Changing a three-helix face of a minibinder against a bacterial chalcone isomerase domain-containing protein

The target is a chalcone isomerase domain-containing protein from Bacteria, and the binder is a minibinder of 67 residues.

Target sequence: MKRIILTLLVVCSTLISQAQTTVSGVKVDNKLSIEGKSLTLNGAGVREKFFMDLYVGSLYVTKKSSDGNAIMNANESMAIKLNIISGMITSEKMISAINEGFENSTNKKTAPLKAKIDKFKGFFKEKINKGDVFIIGYTPEDGVVVYKNGTKKGSIDGLDFKKALFGIWLCNKPADDDLKAGMLGK

Starting binder sequence: QRSRRSADLSPGERAREARKLQVAIDATAGYPEFQAQLRVALERFDFDEARRLVAQHPEIMSEVLSQ

Structure prediction before any mutation:
Amino acid sequence: MKRIILTLLVVCSTLISQAQTTVSGVKVDNKLSIEGKSLTLNGAGVREKFFMDLYVGSLYVTKKSSDGNAIMNANESMAIKLNIISGMITSEKMISAINEGFENSTNKKTAPLKAKIDKFKGFFKEKINKGDVFIIGYTPEDGVVVYKNGTKKGSIDGLDFKKALFGIWLCNKPADDDLKAGMLGK
Amino acid sequence: QRSRRSADLSPGERAREARKLQVAIDATAGYPEFQAQLRVALERFDFDEARRLVAQHPEIMSEVLSQ
């Protein structure tokens, strides 16, 4: 008679490899691949306004950091993933929030970036639904690239634009302080 | 972590949630009865109730978000 009892215990210890953080009912993956670059989750948080949870935002980087200014200014591959969790978000409200975000991240100096800002806003002009997923990526080679639900919407070159864009979430006047803290793993 | 478990909040977290609810209260001045319900939730530090009230009034909150 053979004994196989010991094999069962080893199998149970290998089931923890799918470590996923759940934030407001959203599964936040530990890894993200964009434009052939492998990224690691830095942190995630919730965008809240007027006591409504609007979206989950997660930051992916090549090297974890808690320094928002260093991340937003770096010419390194990174991404922000937005999981829409509220039915109240419309294209118009998202575009308005983007405008306000660029005003804050540039200290109102948006004029040099106007054409690029207008192009970026265009990626959000279609109807937005609860459950939609946006990935806002950057690589030094490809610039800013935007995906909606797995479909590439377009790209925008320039490190100056990337700094202003990621600054929406990571600068000293971010869209949401709690979201920034979450993205920084705080 | 999330903001739905008001009983688990530290004093600092509680103060921050109260300030956020006050912002929502201020934004709902055009809806006095709803605003009053939010004020009662704030007085009780009942942030789960405040979230429930907000979720139950999508037409109000759509207008508030458009401000």

Every structure and every change in binding described here was computed by a model; nothing was measured in the laboratory.

The first step takes the starting design as the template, the name used throughout for the best design so far, and changes lysine 20 to arginine. Predicted affinity is about the same, so the template stands. Lys20, on the binder's second helix, forms salt bridges with the target's Glu48 and Asp178 and lies against the target's Phe51. Arg20 does all of this too. The likely reason for the tie is that both side chains are long and positively charged, which suits two acids beside an aromatic ring.

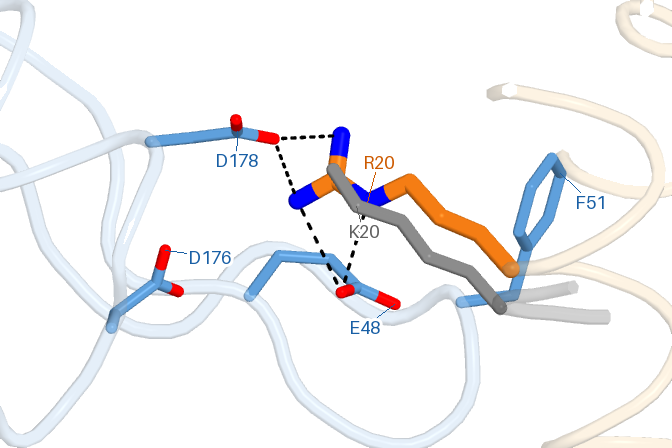
Lysine 20 to arginine, with the old side chain in gray, the new one in orange and the target's Glu48, Phe51, Asp176 and Asp178 in blue. Here and below, any dashes link polar atoms that lie close in one sampled model; some don't hold up in repeat predictions, and the text doesn't count them.

The second step changes valine 64 to alanine. Predicted affinity is again about the same, and the template is unchanged. Val64 sits on the fifth helix, against the target's Phe50. Ala64 still reaches that ring with a smaller side chain, so the methyl groups given up here seem to matter little.

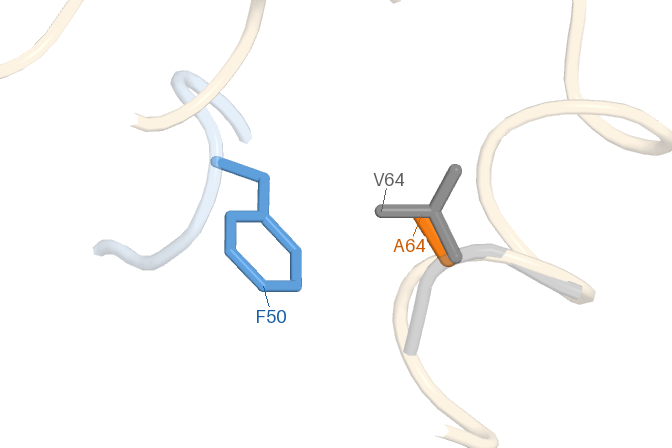
Valine 64 to alanine, beside the target's Phe50.

The third step changes glutamate 17 to glutamine. There is no real difference in predicted affinity, and the change is not carried forward. Glu17, on the second helix, lies close to the target's Glu48 and Asp178, where like charges should repel. Gln17 removes the charge but makes only marginal contact with Phe51 and Asp178. Losing the repulsion may be worth little when the new side chain gains so little in return.

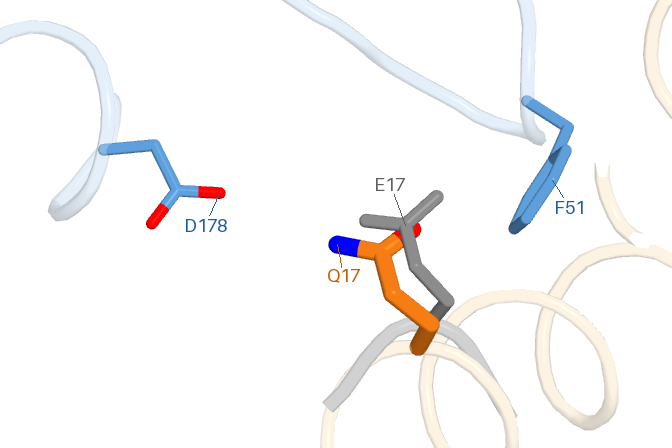
Glutamate 17 to glutamine, with the target's Phe51 and Asp178.

The fourth step changes leucine 65 to tryptophan. Predicted affinity is higher, and this design becomes the template. Leu65, on the fifth helix, touches the target's Lys49, Phe50, Met52, Met88 and Lys93. Trp65 gives up Phe50 but adds Leu54 and Ile89 while keeping the rest. A plausible reason is size: a large aromatic side chain can cover more of this mostly greasy patch than leucine can.

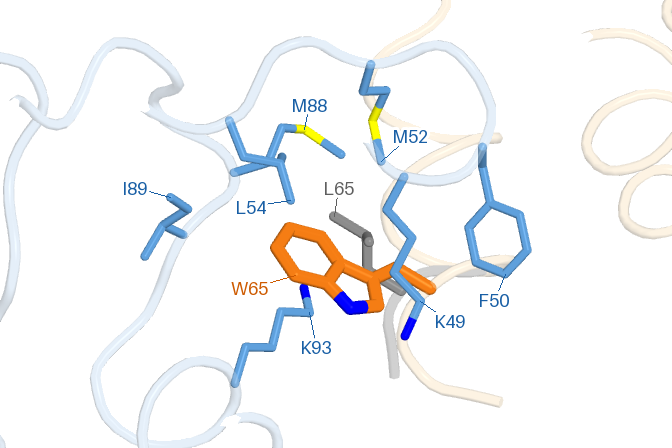
Leucine 65 to tryptophan, among the target's Lys49, Phe50, Met52, Leu54, Met88, Ile89 and Lys93.

The fifth step changes arginine 16 to asparagine. Predicted affinity is higher once more, and the template now carries both Trp65 and Asn16. Arg16, on the second helix, had a salt bridge with the target's Asp178 in the starting design, but in the Trp65 template it has only a slight contact there. Asn16 forms a hydrogen bond with Asp178. The gain may come from replacing a weak contact with a definite polar one, even though a positive charge is given up opposite an acid.

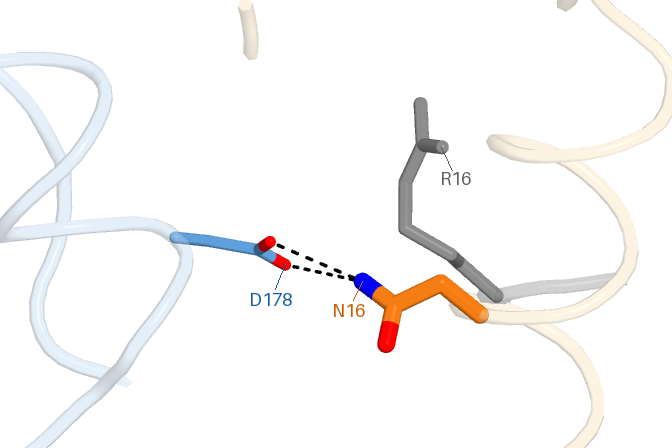
Arginine 16 to asparagine, facing the target's Asp178.

The sixth step changes phenylalanine 47 to serine. Predicted affinity is lower, and the template keeps its phenylalanine. Phe47, on the fourth helix, rests against the target's Phe51. Ser47 still touches that ring, but it is small and polar, so it probably offers much less greasy surface to an aromatic neighbor.

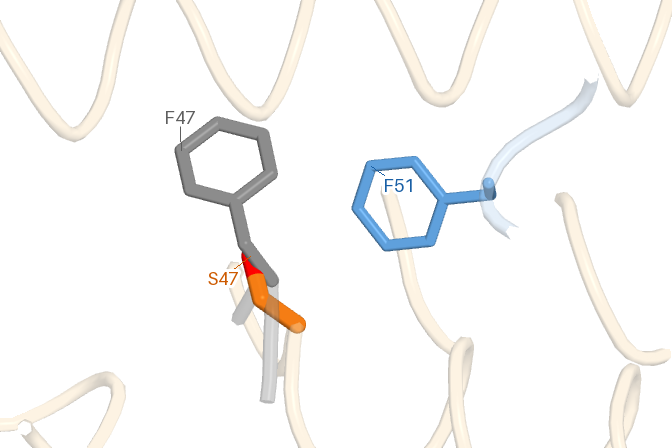
Phenylalanine 47 to serine, beside the target's Phe51.

The seventh step returns to position 17, changing glutamate 17 to aspartate. Predicted affinity is lower, and the template is retained. In the template, Glu17 lies near the like-charged Asp178 of the target. Asp17 leaves that neighborhood and only grazes Phe51, while the binder's Trp65 gains a contact with Phe50. On paper these shifts look harmless or even helpful, so the contacts do not explain the drop.

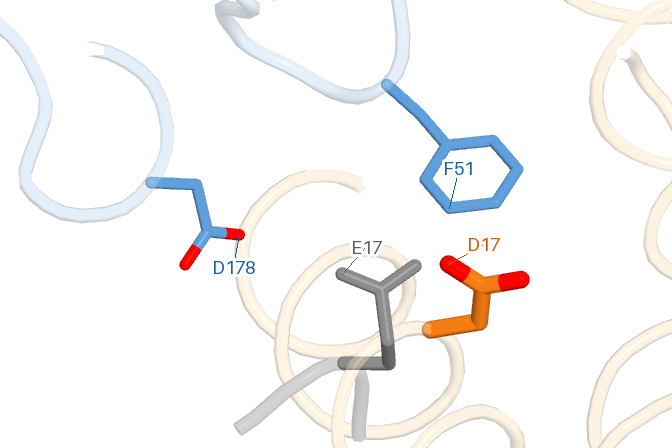
Glutamate 17 to aspartate, with the target's Phe51 and Asp178.

The eighth step changes alanine 24 to leucine. Predicted affinity is about the same, and alanine stays. Ala24, on the second helix, touches the target's Phe50. Leu24 touches Phe50 and Phe51, but elsewhere Asn16 loses its hydrogen bond to Asp178, and the binder's Val23 and Ala27 lose their contacts with Phe50. The larger side chain's gain may be cancelled by what its neighbors lose.

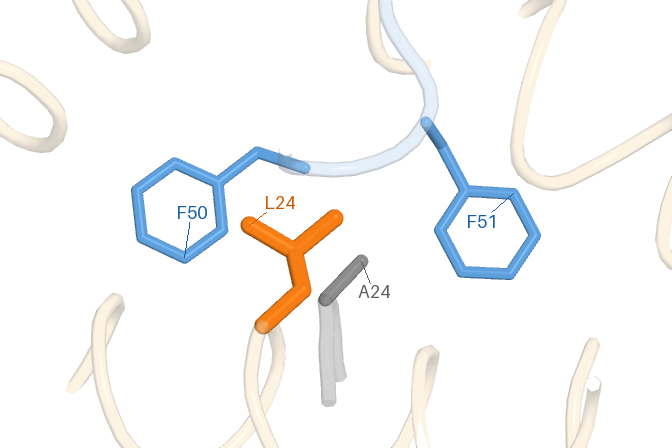
Alanine 24 to leucine, with the target's Phe50 and Phe51.

The ninth step changes valine 64 to tyrosine. Predicted affinity is far lower, and the template remains as before. Val64 lies against the target's Phe50, whereas Tyr64 has only a faint contact with it. The binder's Pro58 does pick up Met88, but that is evidently no compensation. Since alanine was tolerated here, in the earlier template, the difficulty is probably the bulk of tyrosine.

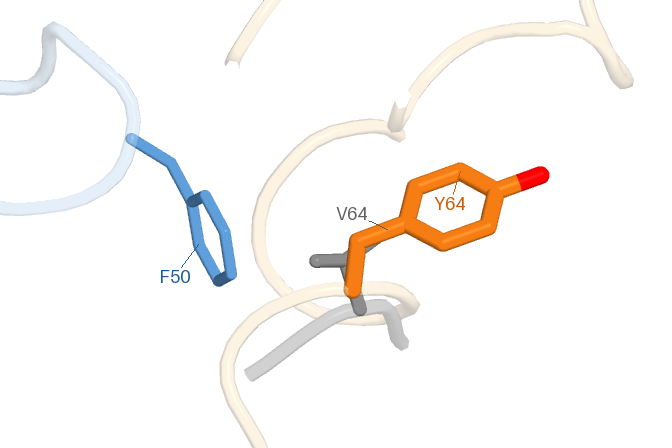
Valine 64 to tyrosine, beside the target's Phe50.

The tenth step changes valine 23 to isoleucine. Predicted affinity barely moves, and the change is not adopted. Val23, on the second helix, touches the target's Phe50, and so does Ile23. The two side chains are alike in shape and greasiness, which fits the lack of any clear effect.

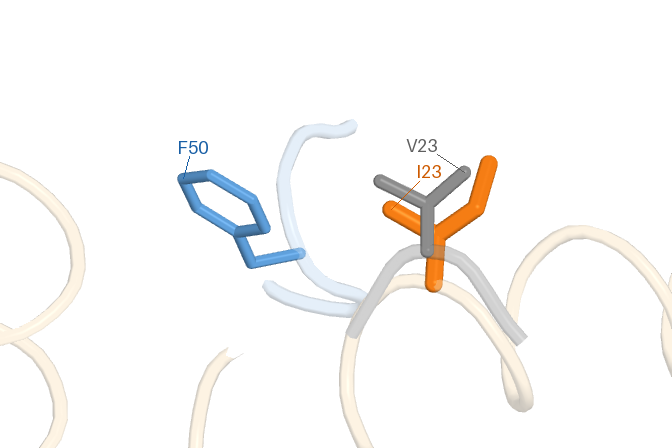
Valine 23 to isoleucine, against the target's Phe50.

The eleventh step changes leucine 21 to phenylalanine. Predicted affinity is far lower, and leucine is kept. Leu21, on the second helix, lies against the target's Phe51. Phe21 still does, but the binder's Val54 loses its contact with Met52. The bulkier ring may fit poorly here, disturbing the surrounding contacts.

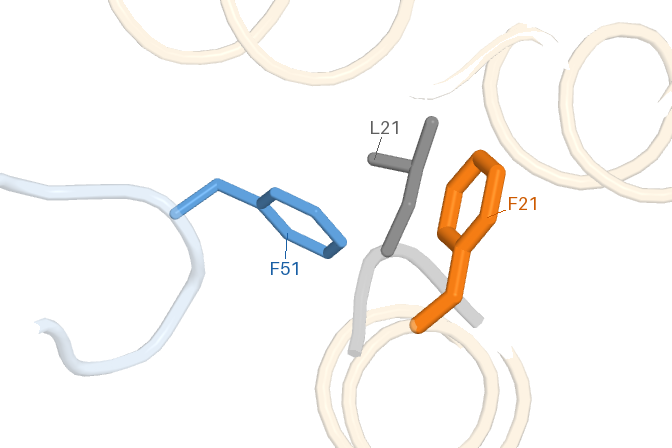
Leucine 21 to phenylalanine, beside the target's Phe51.

The twelfth step changes alanine 50 to glycine. Predicted affinity is about the same, and the template does not change. Ala50, on the fourth helix, touches the target's Phe51; Gly50, with no side chain beyond hydrogen, hardly does. Lys20 also loses its salt bridge with Glu48. Neither loss appears to cost much in the prediction, and the contacts do not say why.

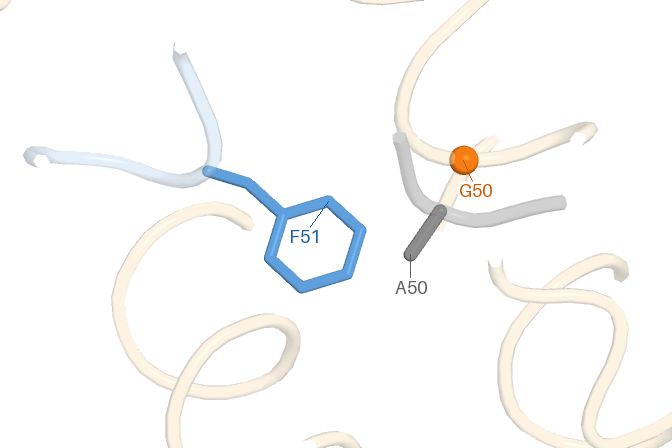
Alanine 50 to glycine, near the target's Phe51.

The thirteenth step changes valine 54 to isoleucine. Predicted affinity is higher, and Ile54 joins Trp65 and Asn16 in the template. Val54, on the fourth helix, touches the target's Phe51 and Met52, and Ile54 holds both. Trp65 gains Phe50, while Lys20 loses its salt bridge with Glu48. The slightly larger greasy side chain probably fills the space beside Phe51 and Met52 better.

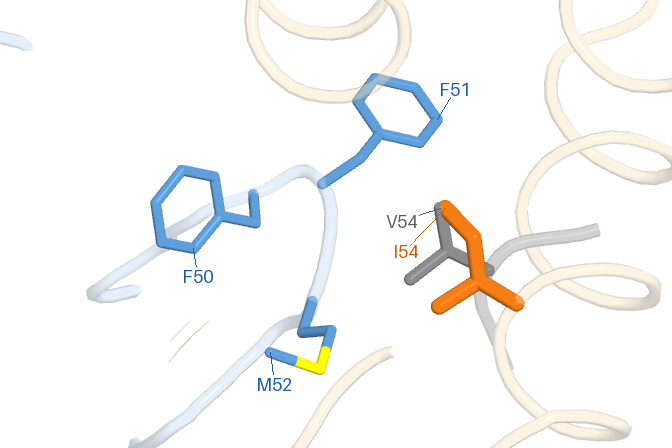
Valine 54 to isoleucine, with the target's Phe50, Phe51 and Met52.

The fourteenth step changes methionine 61 to phenylalanine. Predicted affinity is lower, and methionine stays. Met61, on the fifth helix, touches the target's Met52. Phe61 keeps that contact and adds Phe50, but Val23 loses Phe50 and Trp65 loses Ile89. The rigid ring may take its new contact at the expense of its neighbors.

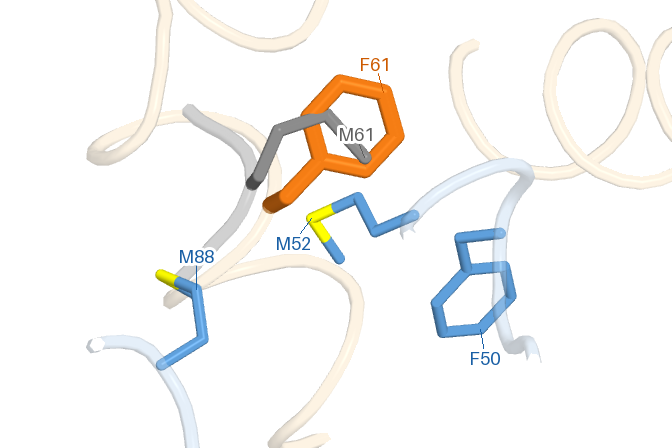
Methionine 61 to phenylalanine, with the target's Phe50, Met52 and Met88.

The fifteenth step changes isoleucine 54 to leucine. Predicted affinity is lower, so isoleucine remains in the template. Ile54 touches the target's Phe51 and Met52; Leu54 on the binder keeps only Phe51. The two side chains have the same atoms but branch at different points, so shape rather than greasiness is the likely cause.

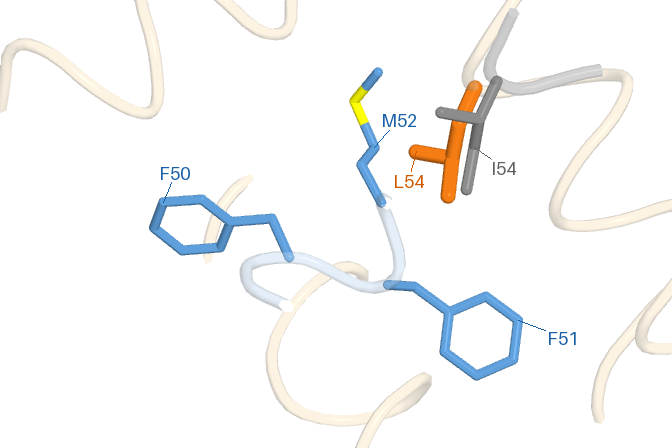
Isoleucine 54 to leucine, with the target's Phe50, Phe51 and Met52.

The sixteenth step changes alanine 50 to valine. Predicted affinity is far lower, and the template is left alone. Val50 still touches the target's Phe51, as Ala50 does, and Lys20 and Arg51 even gain salt bridges with Glu48, although Glu17 moves close to that same acid. Glycine was tolerated here, so the added bulk of valine is the probable problem.

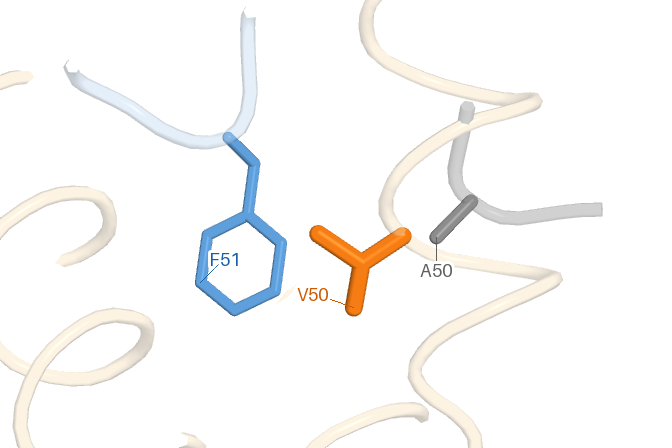
Alanine 50 to valine, beside the target's Phe51.

The seventeenth step changes tryptophan 65 to glutamate. Predicted affinity is far lower, and tryptophan is retained. Trp65 touches the target's Lys49, Phe50, Met52, Leu54, Met88, Ile89 and Lys93. Glu65 forms a salt bridge with Lys93 and still touches Met52, but loses the other five. One favorable charge pair apparently cannot replace so much greasy contact.

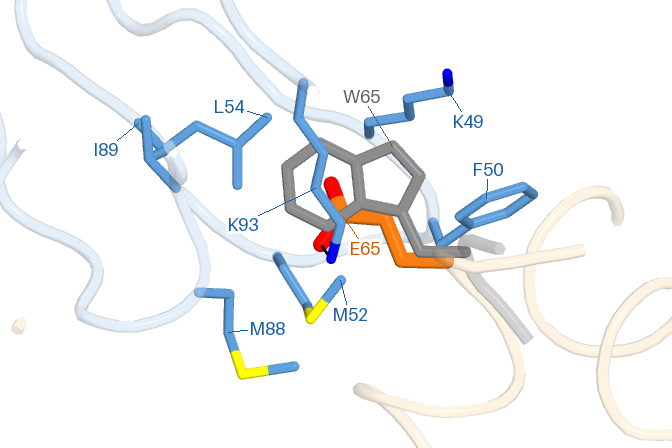
Tryptophan 65 to glutamate, among the target's Lys49, Phe50, Met52, Leu54, Met88, Ile89 and Lys93.

The eighteenth step tries leucine 21 to phenylalanine again, now with Ile54 in the template. Predicted affinity is far lower, as before. This time the model gives no placement of the variant that can be trusted, so its contacts cannot be read. The repeat does suggest that the penalty for phenylalanine does not depend on having valine at position 54.

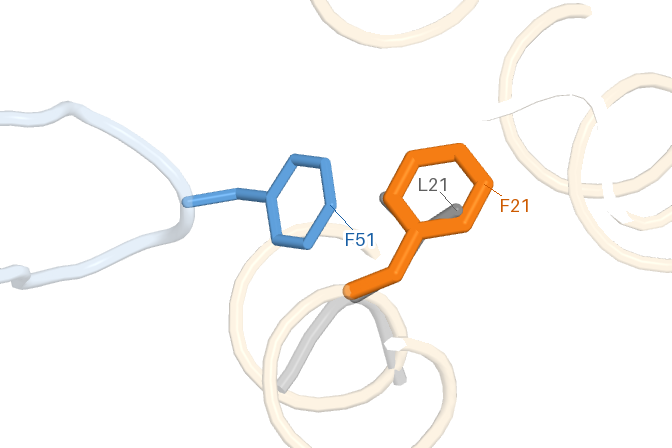
Leucine 21 to phenylalanine, with the variant laid onto the earlier design's pose beside the target's Phe51.

The best design is therefore the template with three changes from the start: arginine 16 to asparagine, valine 54 to isoleucine and leucine 65 to tryptophan. Its predicted affinity is far higher than the starting design's.

Final binder sequence: QRSRRSADLSPGERANEARKLQVAIDATAGYPEFQAQLRVALERFDFDEARRLIAQHPEIMSEVWSQ

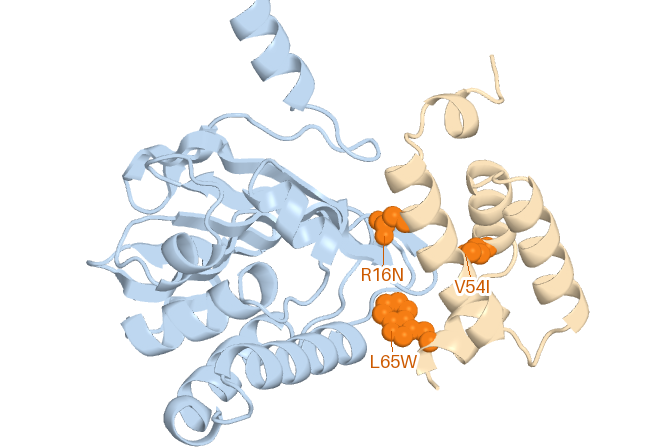
The whole final complex, with the target in pale blue, the binder in pale orange and the side chains that differ from the start as orange spheres.

What this target wants, as far as the predictions show, is a greasy binder face over Phe50, Phe51 and Met52, with polar groups at its edge. Position 65 carries the most contacts and favors a large aromatic side chain: tryptophan surpasses leucine, and glutamate fares badly. Position 54 favors isoleucine over both valine and leucine. Position 47 favors phenylalanine over serine, and position 61 methionine over phenylalanine.

Close to the two phenylalanines, size needs care. Position 21 favors leucine and strongly disfavors phenylalanine. Position 50 accepts alanine or glycine but not valine, and position 64 accepts valine or alanine but not tyrosine. Positions 23 and 24 are more forgiving, since isoleucine and leucine there change little.

At the acidic edge, position 20 works with either lysine or arginine; no uncharged residue was tried. Asparagine is favored over arginine at position 16, where it can hydrogen-bond with Asp178. Position 17 is less clear: glutamine matches glutamate and aspartate is worse, so removing the negative charge brings no evident gain. The predictions advise against trading broad greasy contact for a single salt bridge, and against adding bulk merely because it might touch more of the target.